# Interface substitutions in a nanobody against SunS

The target was the SPBc2 prophage-derived glycosyltransferase SunS.

Target sequence: MSQAQRATISAIIITKNEEQILPECLASLDWVDEIIVVDSGSTDNTIAIAEAAGAKVHVNAEWPGFGKQKQLAQSYATKDWVLAIDADEVITEELKNSILGVLADPPQNTLFILRRTTWVFGRFLKHSGWYDKIVRLYPRKLTGYNDALVHEKIIEPEGSTKQTLNGDMLHYSYRDLHQYLVKSAFYAKSWADGRQARGKKSSISQGILHALGCFLKMYVLKRGFLDGKQGFLIAVLSAHSTFVKYADLWIRANDSRAAK

Starting nanobody, numbered sequentially along the chain: QVQLVESGGGLVQAGGSLRLSCTASGYFDSLLIMAWYRQAPGKERELVAAIGSRGRTNYADSVKGRFTISRDNTKNTVSLQMDSLKPEDTAVYYCNAIVFDRLTAESNSFWGQGTQVTVSS

Here is the predicted structure of the unmutated complex.
């Protein structure tokens, strides 16, 4: 059974302390021609796991932001196509077959969009704003990531087209409710830090209105009610997080100890 | 809980061969990676060879061409055929398995107790 004549593919992954999920990510990539891992200075078994899986591992502990770290990972890639995948993401068999199908006769100047579904408390969400479409498969020599510190994106060259592949990429974001709340609190604090640094203020009423808006957007507009009990739960938890970030900013302005 | 049982170590002359075997038992959803590590006295544990669930292998440079790792997924067994053994291959060899639990979405690493390989000159 020859697989000759398909375009070759490098998977690129950036890592930091991902020993819990990286093995599943890497197992889902056992069909790619090359795996590049750029590690940001892990202190757990992440590097050893990547090496055992046969990845080419490079360490760059001087964090340059997400965009530039992914650019660095791509710079080590040597194959025709790049599959950009996060350490907590898993390629399903269906998605693998879709990728191999297009690489058998790849269209010119085309970027491929993958659908990503996130595991939340026992269910992969298909609604609630948690079923993303993201460019993750592209010709190595055509394009790459922008310089963004966060929310990095693939640069879309003029004249390029995009196609969405069938099959899902699985995203294992949260292990349990406690981990969700810890991460949520970190993001709310970071949001308030940025607003405070720019002299912004908030009110408790603003927090309530944004939380209600967040819930209605996720549960009604994004049809979270179709994601079962998990859809309701994530909408409530996201609304709570939204309230907390505005409340934090208000507290900082009204309590000199909280301003630190 | 996952248990790993190693066998096949022993004493052998330089240039000889040994075959190590390790069987994983217990409950797990996916047995992702099985590997052999070794630790010589006074040295850190090092990867010797690893094999994924679909057969992708990786070898330490020092053993490429001499050692062959293989896996039987029906018996959850990993084997290491060690040929052209050298005195520097003397070490305790440890079986390692990485399993995935879909309920917790976590990987866990399990280790055998080790088997001694001694290569005399």
């Amino acid at each position: 059974m020859s697989q000759a004549q398909r375009a070759t593919i490098s998977a690129i992954i950036i890592t930091k302390n991902e020993e819990q999920i990286l093995p599943e990510c890497l197992a889902s990539l056992d069909w790619v021609d090359e795996i590049i891992v750029v590690d940001s200075g892990s202190t757990d078994n992440t590097i050893a796991i990547a090496e055992a899986a046969g990845a080419k591992v490079h360490v760059n502990a001087e964090w340059p932001g997400f965009g530039k770290q992914k650019q660095l990972a791509q710079s080590y890639a040597t194959k025709d196509w790049v599959l950009a995948i996060d350490a907590d993401e898993v390629i399903t068999e269906e998605l693998k077959n879709s990728i191999l199908g297009v690489l058998a006769d790849p269209p010119q100047n085309t970027l491929f969009i993958l659908r990503r579904t996130t595991w939340v408390f026992g269910r992969f969400l298909k609604h609630s704003g948690w079923y993303d479409k993201i460019v993750r498969l592209y010709p190595r020599k055509l394009t790459g990531y922008n310089d963004a510190l966060v929310h990095e994106k693939i640069i879309e060259p003029e004249g390029s087209t995009k196609q969405t592949l069938n099959g899902d990429m699985l995203h294992y974001s949260y292990r349990d409710l406690h981990q969700y709340l810890v991460k949520s609190a970190f993001y709310a604090k970071s949001w308030a830090d940025g607003r405070q640094a720019r002299g912004k203020k908030s009110s408790i009423s603003q927090g309530i209105l944004h939380a209600l808006g967040c819930f209605l957007k996720m549960y009604v507009l994004k049809r979270g009610f179709l994601d079962g009990k998990q859809g309701f739960l994530i909408a409530v938890l996201s609304a709570h997080s939204t309230f907390v970030k505005y409340a934090d900013l208000w507290i900082r302005a009204n309590d000199s100890r909280a301003a630190k | 809980q996952v248990q790993l049982v190693e066998s096949g170590g022993g004493l052998v002359q330089a240039g000889g061969s040994l075959r190590l075997s390790c069987t994983a038992s217990g409950y797990f959803d996916s047995l992702l990676i099985m590997a052999w590590y070794r630790q010589a006295p006074g040295k850190e544990r090092e990867l010797v060879a690893a094999i994924g669930s679909r057969g992708r292998t990786n070898y330490a440079d020092s053993v490429k061409g001499r050692f062959t790792i293989s896996r039987d997924n029906t018996k959850n067994t990993v084997s290491l055929q060690m040929d052209s053994l050298k005195p520097e291959d003397t070490a305790v060899y440890y079986c390692n398995a990485i399993v995935f639990d879909r309920l917790t979405a976590e990987s866990n690493s399990f280790w055998g107790q080790g088997t001694q390989v001694t290569v005399s000159s």

All structures and changes in binding were computational predictions, and none was checked by experiment.

## CDR2 and CDR3 at charged target residues

Candidate 1 carried the binder substitutions Ser53→Lys/Arg54→Leu/Glu106→Leu, whose predicted consequence was greatly strengthened binding. Arg54 had formed salt bridges with target Asp30 and Glu93 but lay near the like charge of target Lys96. Leu54 still rested against Asp30, and the backbone at both 53 and 54 now hydrogen-bonded to it. In CDR3, Leu106 replaced a salt bridge to target Arg175 with packing, while binder Ala105 gained contacts with target Trp119 and Arg175. These gains may have outweighed the lost salt bridges, although no substitution could be credited alone. This candidate became the reference.

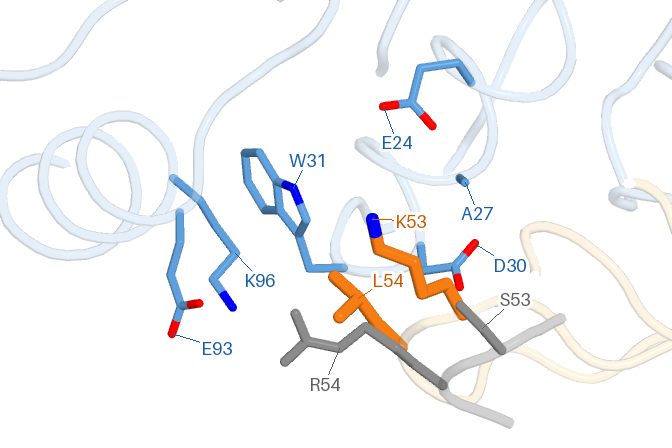
Arg54→Leu/Ser53→Lys near target Asp30, Glu93 and Lys96, with old side chains in gray, new ones in orange and target residues in blue. Only one of the repeated predictions is pictured each time, with dashes for its possible hydrogen bonds; some don't hold up in repeat predictions, and the text doesn't count them.

## The loops around target Gln20–Asp30 and Tyr172

For candidate 2, Leu32→Ile/Ala105→Phe, the modelled interface bound worse than that of the reference. In CDR1, Leu32 had spanned target Pro23, Glu24 and Ala27, whereas the β-branched Ile32 reached only Pro23. Phe105 retained target Trp119 and Tyr172 but lost Arg175, and binder Phe100 came away from Tyr172. Reduced packing at either site could explain the decline.

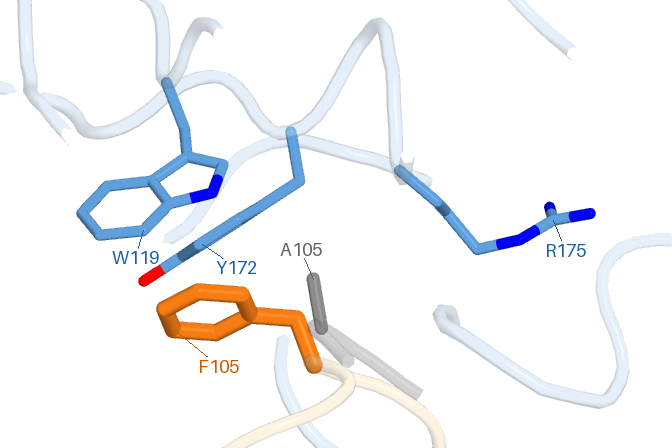
Ala105→Phe beside target Trp119, Tyr172 and Arg175.

Following Lys53→Arg/Ala105→Gly/Leu106→Tyr in candidate 3, predicted affinity decreased sharply relative to the reference. No reliable binding geometry emerged, so the new contacts were unknown. Glycine removed the methyl group of a residue that had lain against target Trp119, Tyr172 and Arg175, and may also have loosened CDR3.

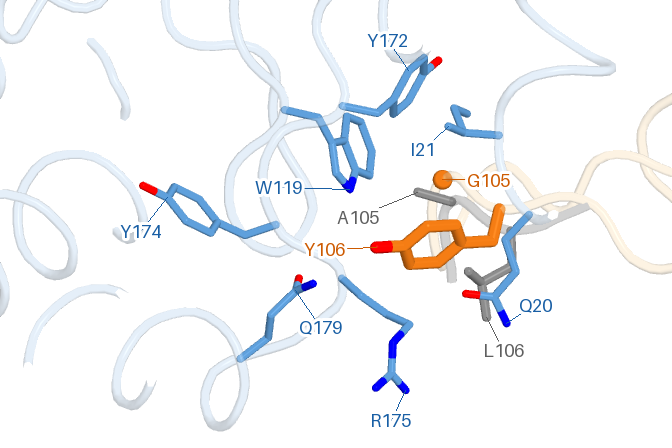
Ala105→Gly/Leu106→Tyr with target Gln20, Trp119, Tyr172 and Arg175.

The net result of Gly55→His/Thr104→Gln/Ser107→Tyr, candidate 4, was much poorer predicted binding, with no dependable placement on the target. Gly55 and Thr104 had only grazed the surface. Ser107 in CDR3, however, had hydrogen-bonded to the backbone of target Gln20 through both main chain and side chain, an arrangement that a bulky tyrosine would be unlikely to reproduce.

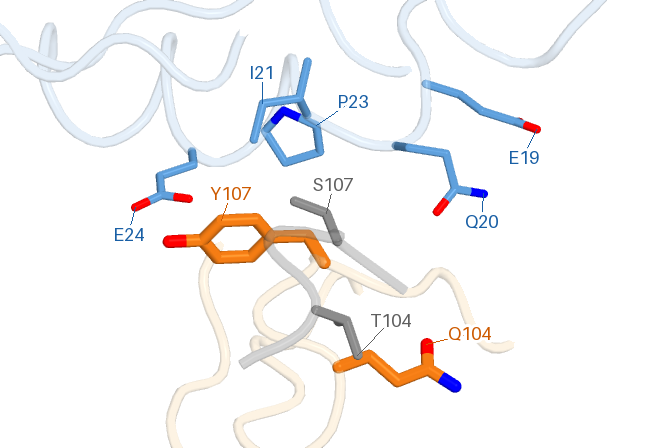
Ser107→Tyr/Thr104→Gln with target Gln20, Ile21 and Pro23.

By the model's reckoning, candidate 5, Leu32→Lys/Phe100→Trp/Leu106→Ile, was a far weaker binder than the reference. Lys32 formed a salt bridge with target Glu24 but gave up Pro23. Trp100 met the same target residues as Phe100, namely Ile21, Glu24 and Tyr172, while binder positions 105 and 106 both lost target Arg175. The new charge pair apparently did not compensate for the lost packing.

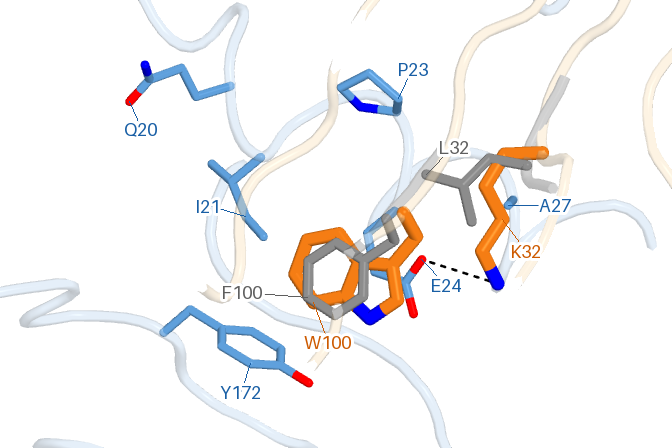
Phe100→Trp/Leu32→Lys with target Ile21, Pro23, Glu24, Ala27 and Tyr172.

Computed binding by candidate 6, Gly52→Asn/Ile98→Trp/Ala105→Phe, trailed that of the reference by a wide margin, and the complex was too uncertain to interpret. Gly52 had sat at the edge of target Asp30, Ile98 against target Pro23, and Ala105 against target Trp119, Tyr172 and Arg175. Every substitution added bulk, making crowding a plausible cause.

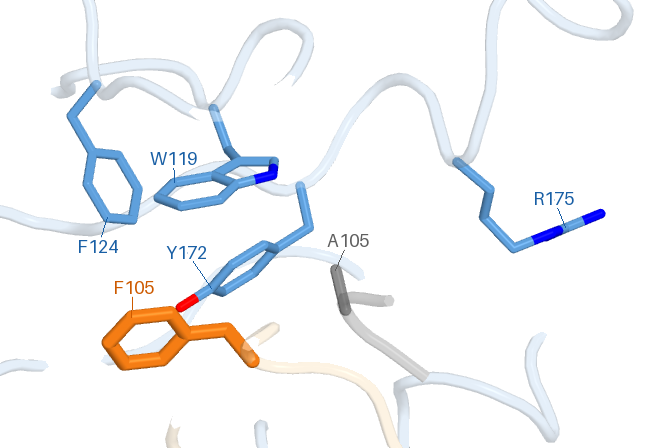
Ala105→Phe among target Trp119, Phe124, Tyr172 and Arg175.

In candidate 7, the predicted consequence of Leu32→Asn/Arg56→Val/Leu106→Thr was severely weakened binding, without a well-defined complex. Both leucines gave way to more polar residues, probably less suited to packing. In CDR2, Arg56 had lain along target Asp30 and Ile35 and hydrogen-bonded to the backbone of target Val32, a bond that a valine side chain cannot make.

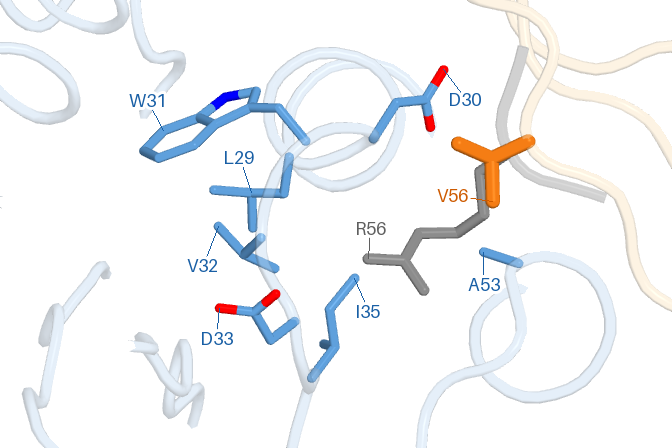
Arg56→Val near target Asp30, Val32 and Ile35.

For candidate 8, Leu106→Phe/Ser107→Asn, the interface was predicted to bind far worse, and its geometry was unresolved. Although asparagine can form hydrogen bonds, it is longer than serine and may not have fitted against the backbone of target Gln20. A contribution from Phe106 could not be excluded.

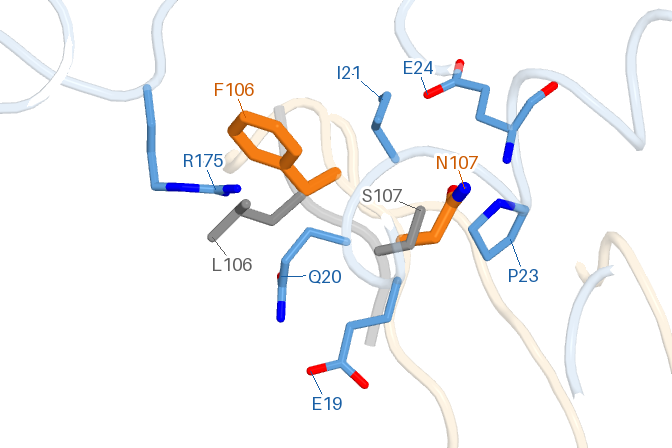
Ser107→Asn/Leu106→Phe with target Gln20, Pro23 and Arg175.

## CDR1 and CDR3 along the target helices and Arg175

Following Leu32→Pro/Leu106→Tyr in candidate 9, predicted affinity decreased relative to the reference. Tyr106 kept the contacts with target Gln20 and Arg175 and added a hydrogen bond to target Asp176, but Pro32 made no persistent contact. Its surroundings rearranged: binder Ile33 met target Pro23, and binder Lys53 exchanged its backbone bond to target Asp30 for a salt bridge with Glu24. Loss of the leucine's packing on the helix was a plausible cost.

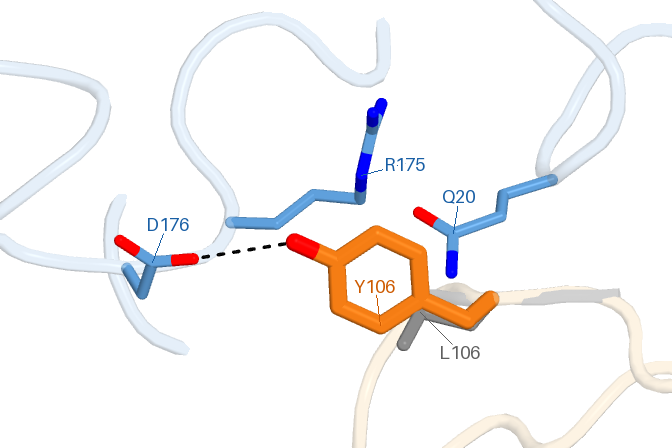
Leu106→Tyr beside target Gln20, Arg175 and Asp176.

The net result of Ile33→Leu/Asp101→Asn, candidate 10, was improved predicted binding. In CDR1, Ile33 had only brushed target Ala53, whereas Leu33 settled against both Ala52 and Ala53. Leucine branches farther from the backbone, which may have helped it cover these small helical residues. Position 101 in CDR3 had no lasting target contact before or after, although removing a negative charge near an acidic surface could also have helped. This candidate became the reference.

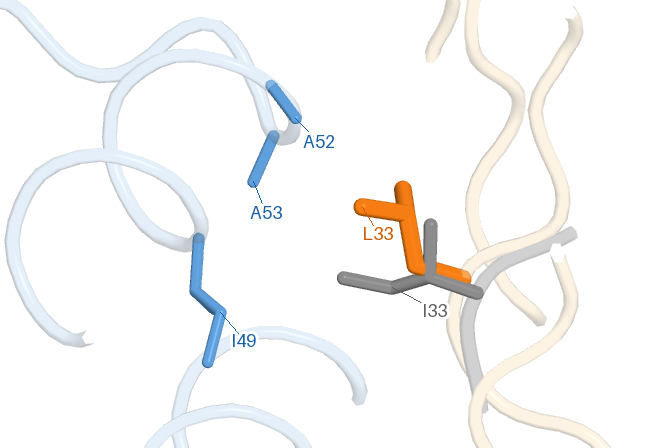
Ile33→Leu beside target Ile49, Ala52 and Ala53.

## Hydrogen-bonding sites and the interface rim

By the model's reckoning, candidate 11, Leu54→Asp/Ser107→Trp, was a much weaker binder than the new reference, and it could not be placed with confidence. Asp54 would put a negative charge beside target Asp30, while Trp107 would put a large ring where serine had bonded to target Gln20. Either could have been disruptive.

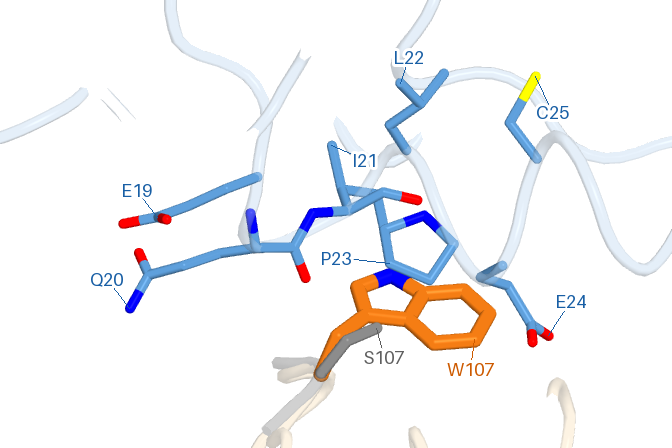
Ser107→Trp, overlaid on the earlier design's pose, with target Gln20, Ile21 and Pro23.

Computed binding by candidate 12, Leu106→His/Ser107→Leu, fell far behind that of the reference, leaving no trustworthy contacts to inspect. Leu107 lacked the hydroxyl needed for the side-chain bond to target Gln20, and the more polar His106 may have altered packing against target Gln20 and Arg175.

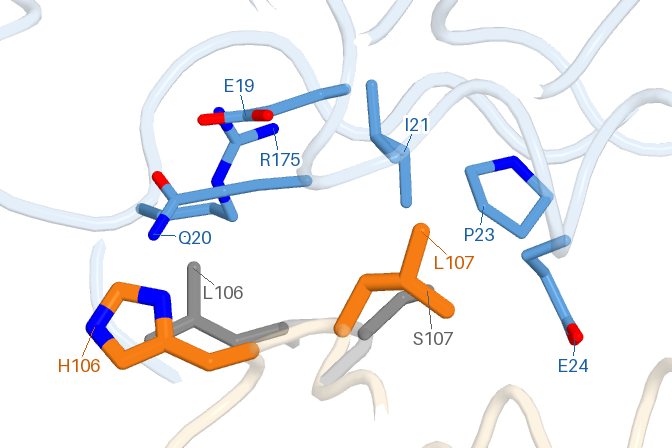
Ser107→Leu/Leu106→His, overlaid on the earlier design's pose, with target Gln20, Pro23 and Arg175.

In candidate 13, the predicted consequence of Leu103→Val/Leu106→Tyr was essentially preserved binding, and the reference was retained. Position 103 remained at the fringe of target Trp119. Tyr106 again contacted target Gln20 and Arg175 and hydrogen-bonded to Asp176, without evident net benefit. This tolerance suggested that the losses in candidates 3 and 9 arose mainly from their other substitutions.

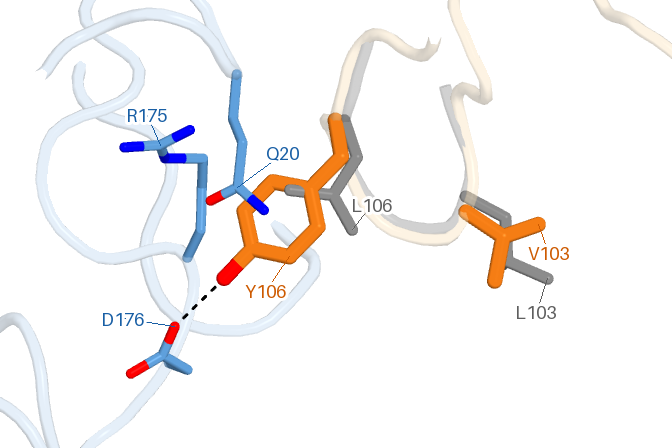
Leu106→Tyr/Leu103→Val with target Gln20, Arg175 and Asp176.

For candidate 14, Ser30→His/Leu33→Val/Leu54→Phe, the modelled interface bound far worse and had no clear arrangement. Binder Ser30 had made only glancing contact with target Glu24. Val33 may have been too short to cover target Ala52 and Ala53, or Phe54 too bulky beside target Asp30, but the contacts could not settle the cause.

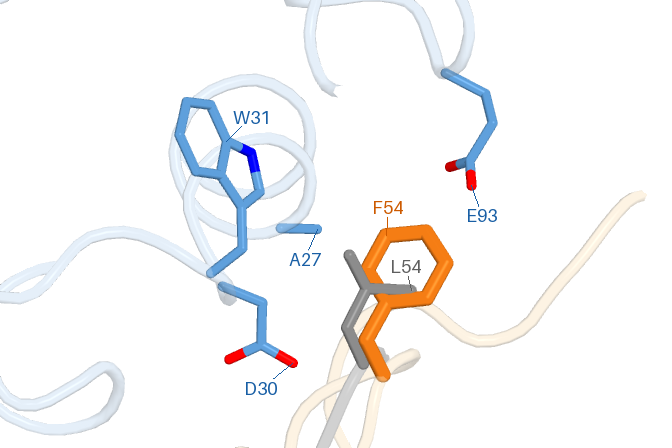
Leu54→Phe near target Ala27, Asp30, Trp31 and Glu93.

Following Leu32→Lys/Phe100→Arg in candidate 15, predicted affinity decreased steeply, and no credible complex was obtained. Both original residues had touched target Glu24, so positive charges might have seemed complementary. Between them, however, they had also covered target Ile21, Pro23, Ala27 and Tyr172, a patch that appeared to favor hydrophobic partners.

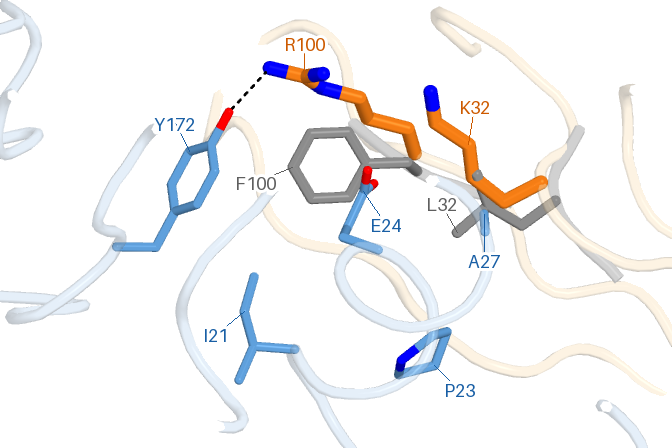
Leu32→Lys/Phe100→Arg with target Ile21, Pro23, Glu24, Ala27 and Tyr172.

The net result of Gly52→Asn/Asn58→Trp, candidate 16, was much poorer predicted binding, with the binder's position uncertain. In CDR2, Asn58 had hydrogen-bonded to the backbone of target Glu51 and Ala52 and rested on target Gly54. Tryptophan probably could not mimic that compact amide, although Asn52, also present in candidate 6, may have contributed.

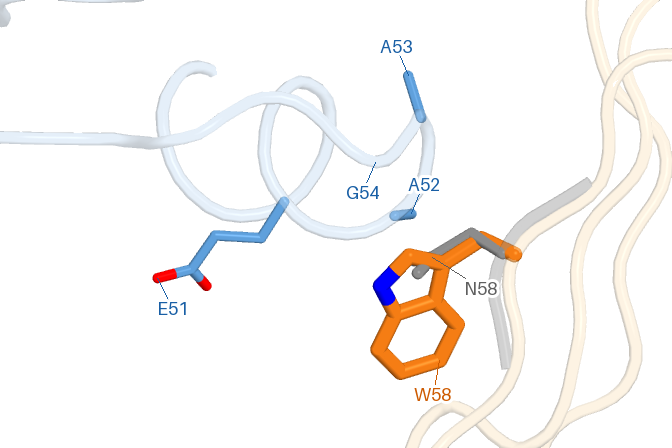
Asn58→Trp, overlaid on the earlier design's pose, with target Glu51, Ala52, Ala53 and Gly54.

Computed binding by candidate 17, Ser30→Gly/Arg102→Lys/Ser107→Arg, lagged far behind that of the reference, again without a reliable geometry. Binder Ser30 and Arg102 had been peripheral, so disruption of the bonds between Ser107 and target Gln20 was the likeliest explanation.

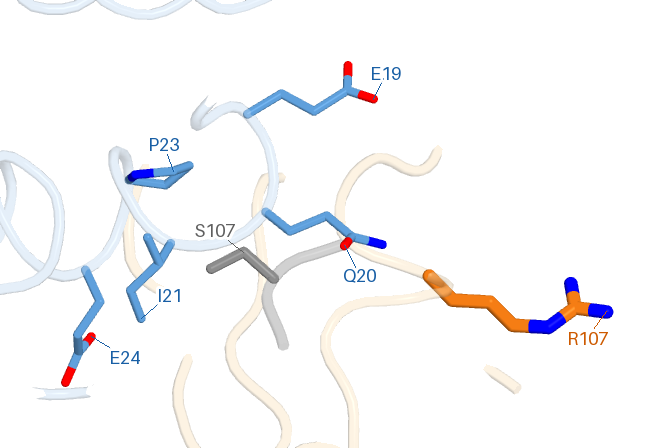
Ser107→Arg, overlaid on the earlier design's pose, with target Glu19, Gln20, Pro23 and Glu24.

## The interface as a whole

Candidate 10 was the best design overall and was predicted to bind far better than the starting nanobody, through a confidently modelled interface. It carried Ile33→Leu/Ser53→Lys/Arg54→Leu/Asp101→Asn/Glu106→Leu.

Final sequence: QVQLVESGGGLVQAGGSLRLSCTASGYFDSLLLMAWYRQAPGKERELVAAIGKLGRTNYADSVKGRFTISRDNTKNTVSLQMDSLKPEDTAVYYCNAIVFNRLTALSNSFWGQGTQVTVSS

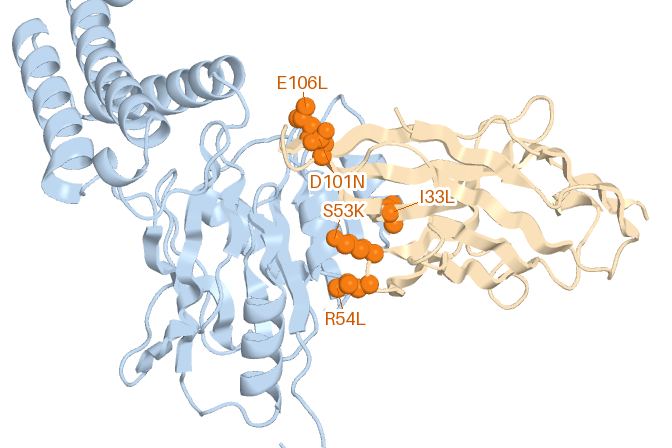
The whole final complex, with the target in pale blue, the binder in pale orange and side chains that differ from the start as orange spheres.

The predictions favored hydrophobic binder side chains of well-matched shape over the target's helices and nearby residues. Leu32, Ile98 and Phe100 covered the patch around target Pro23, while Leu33 and framework Leu47 covered that around target Ala52. A small Ala105 suited target Trp119, Tyr172 and Arg175. Position 106 was served by an uncharged residue reaching both target Gln20 and Arg175, either leucine or, apparently, tyrosine.

The favored polar contacts involved backbone atoms. Binder Ser107, Arg56 and Asn58 bonded to the target main chain, and the main chain of binder Lys53 and Leu54 bonded to target Asp30. Every candidate that replaced Ser107 with a larger residue was predicted to bind far worse.

Because substitutions were always made in groups, preferences at single positions remained inferences. Within that limit, the predictions argued against enlarging binder positions 52, 58, 98, 105 and 107, shortening Arg56, replacing Leu32, or trading hydrophobic packing for a positive charge opposite target Glu24.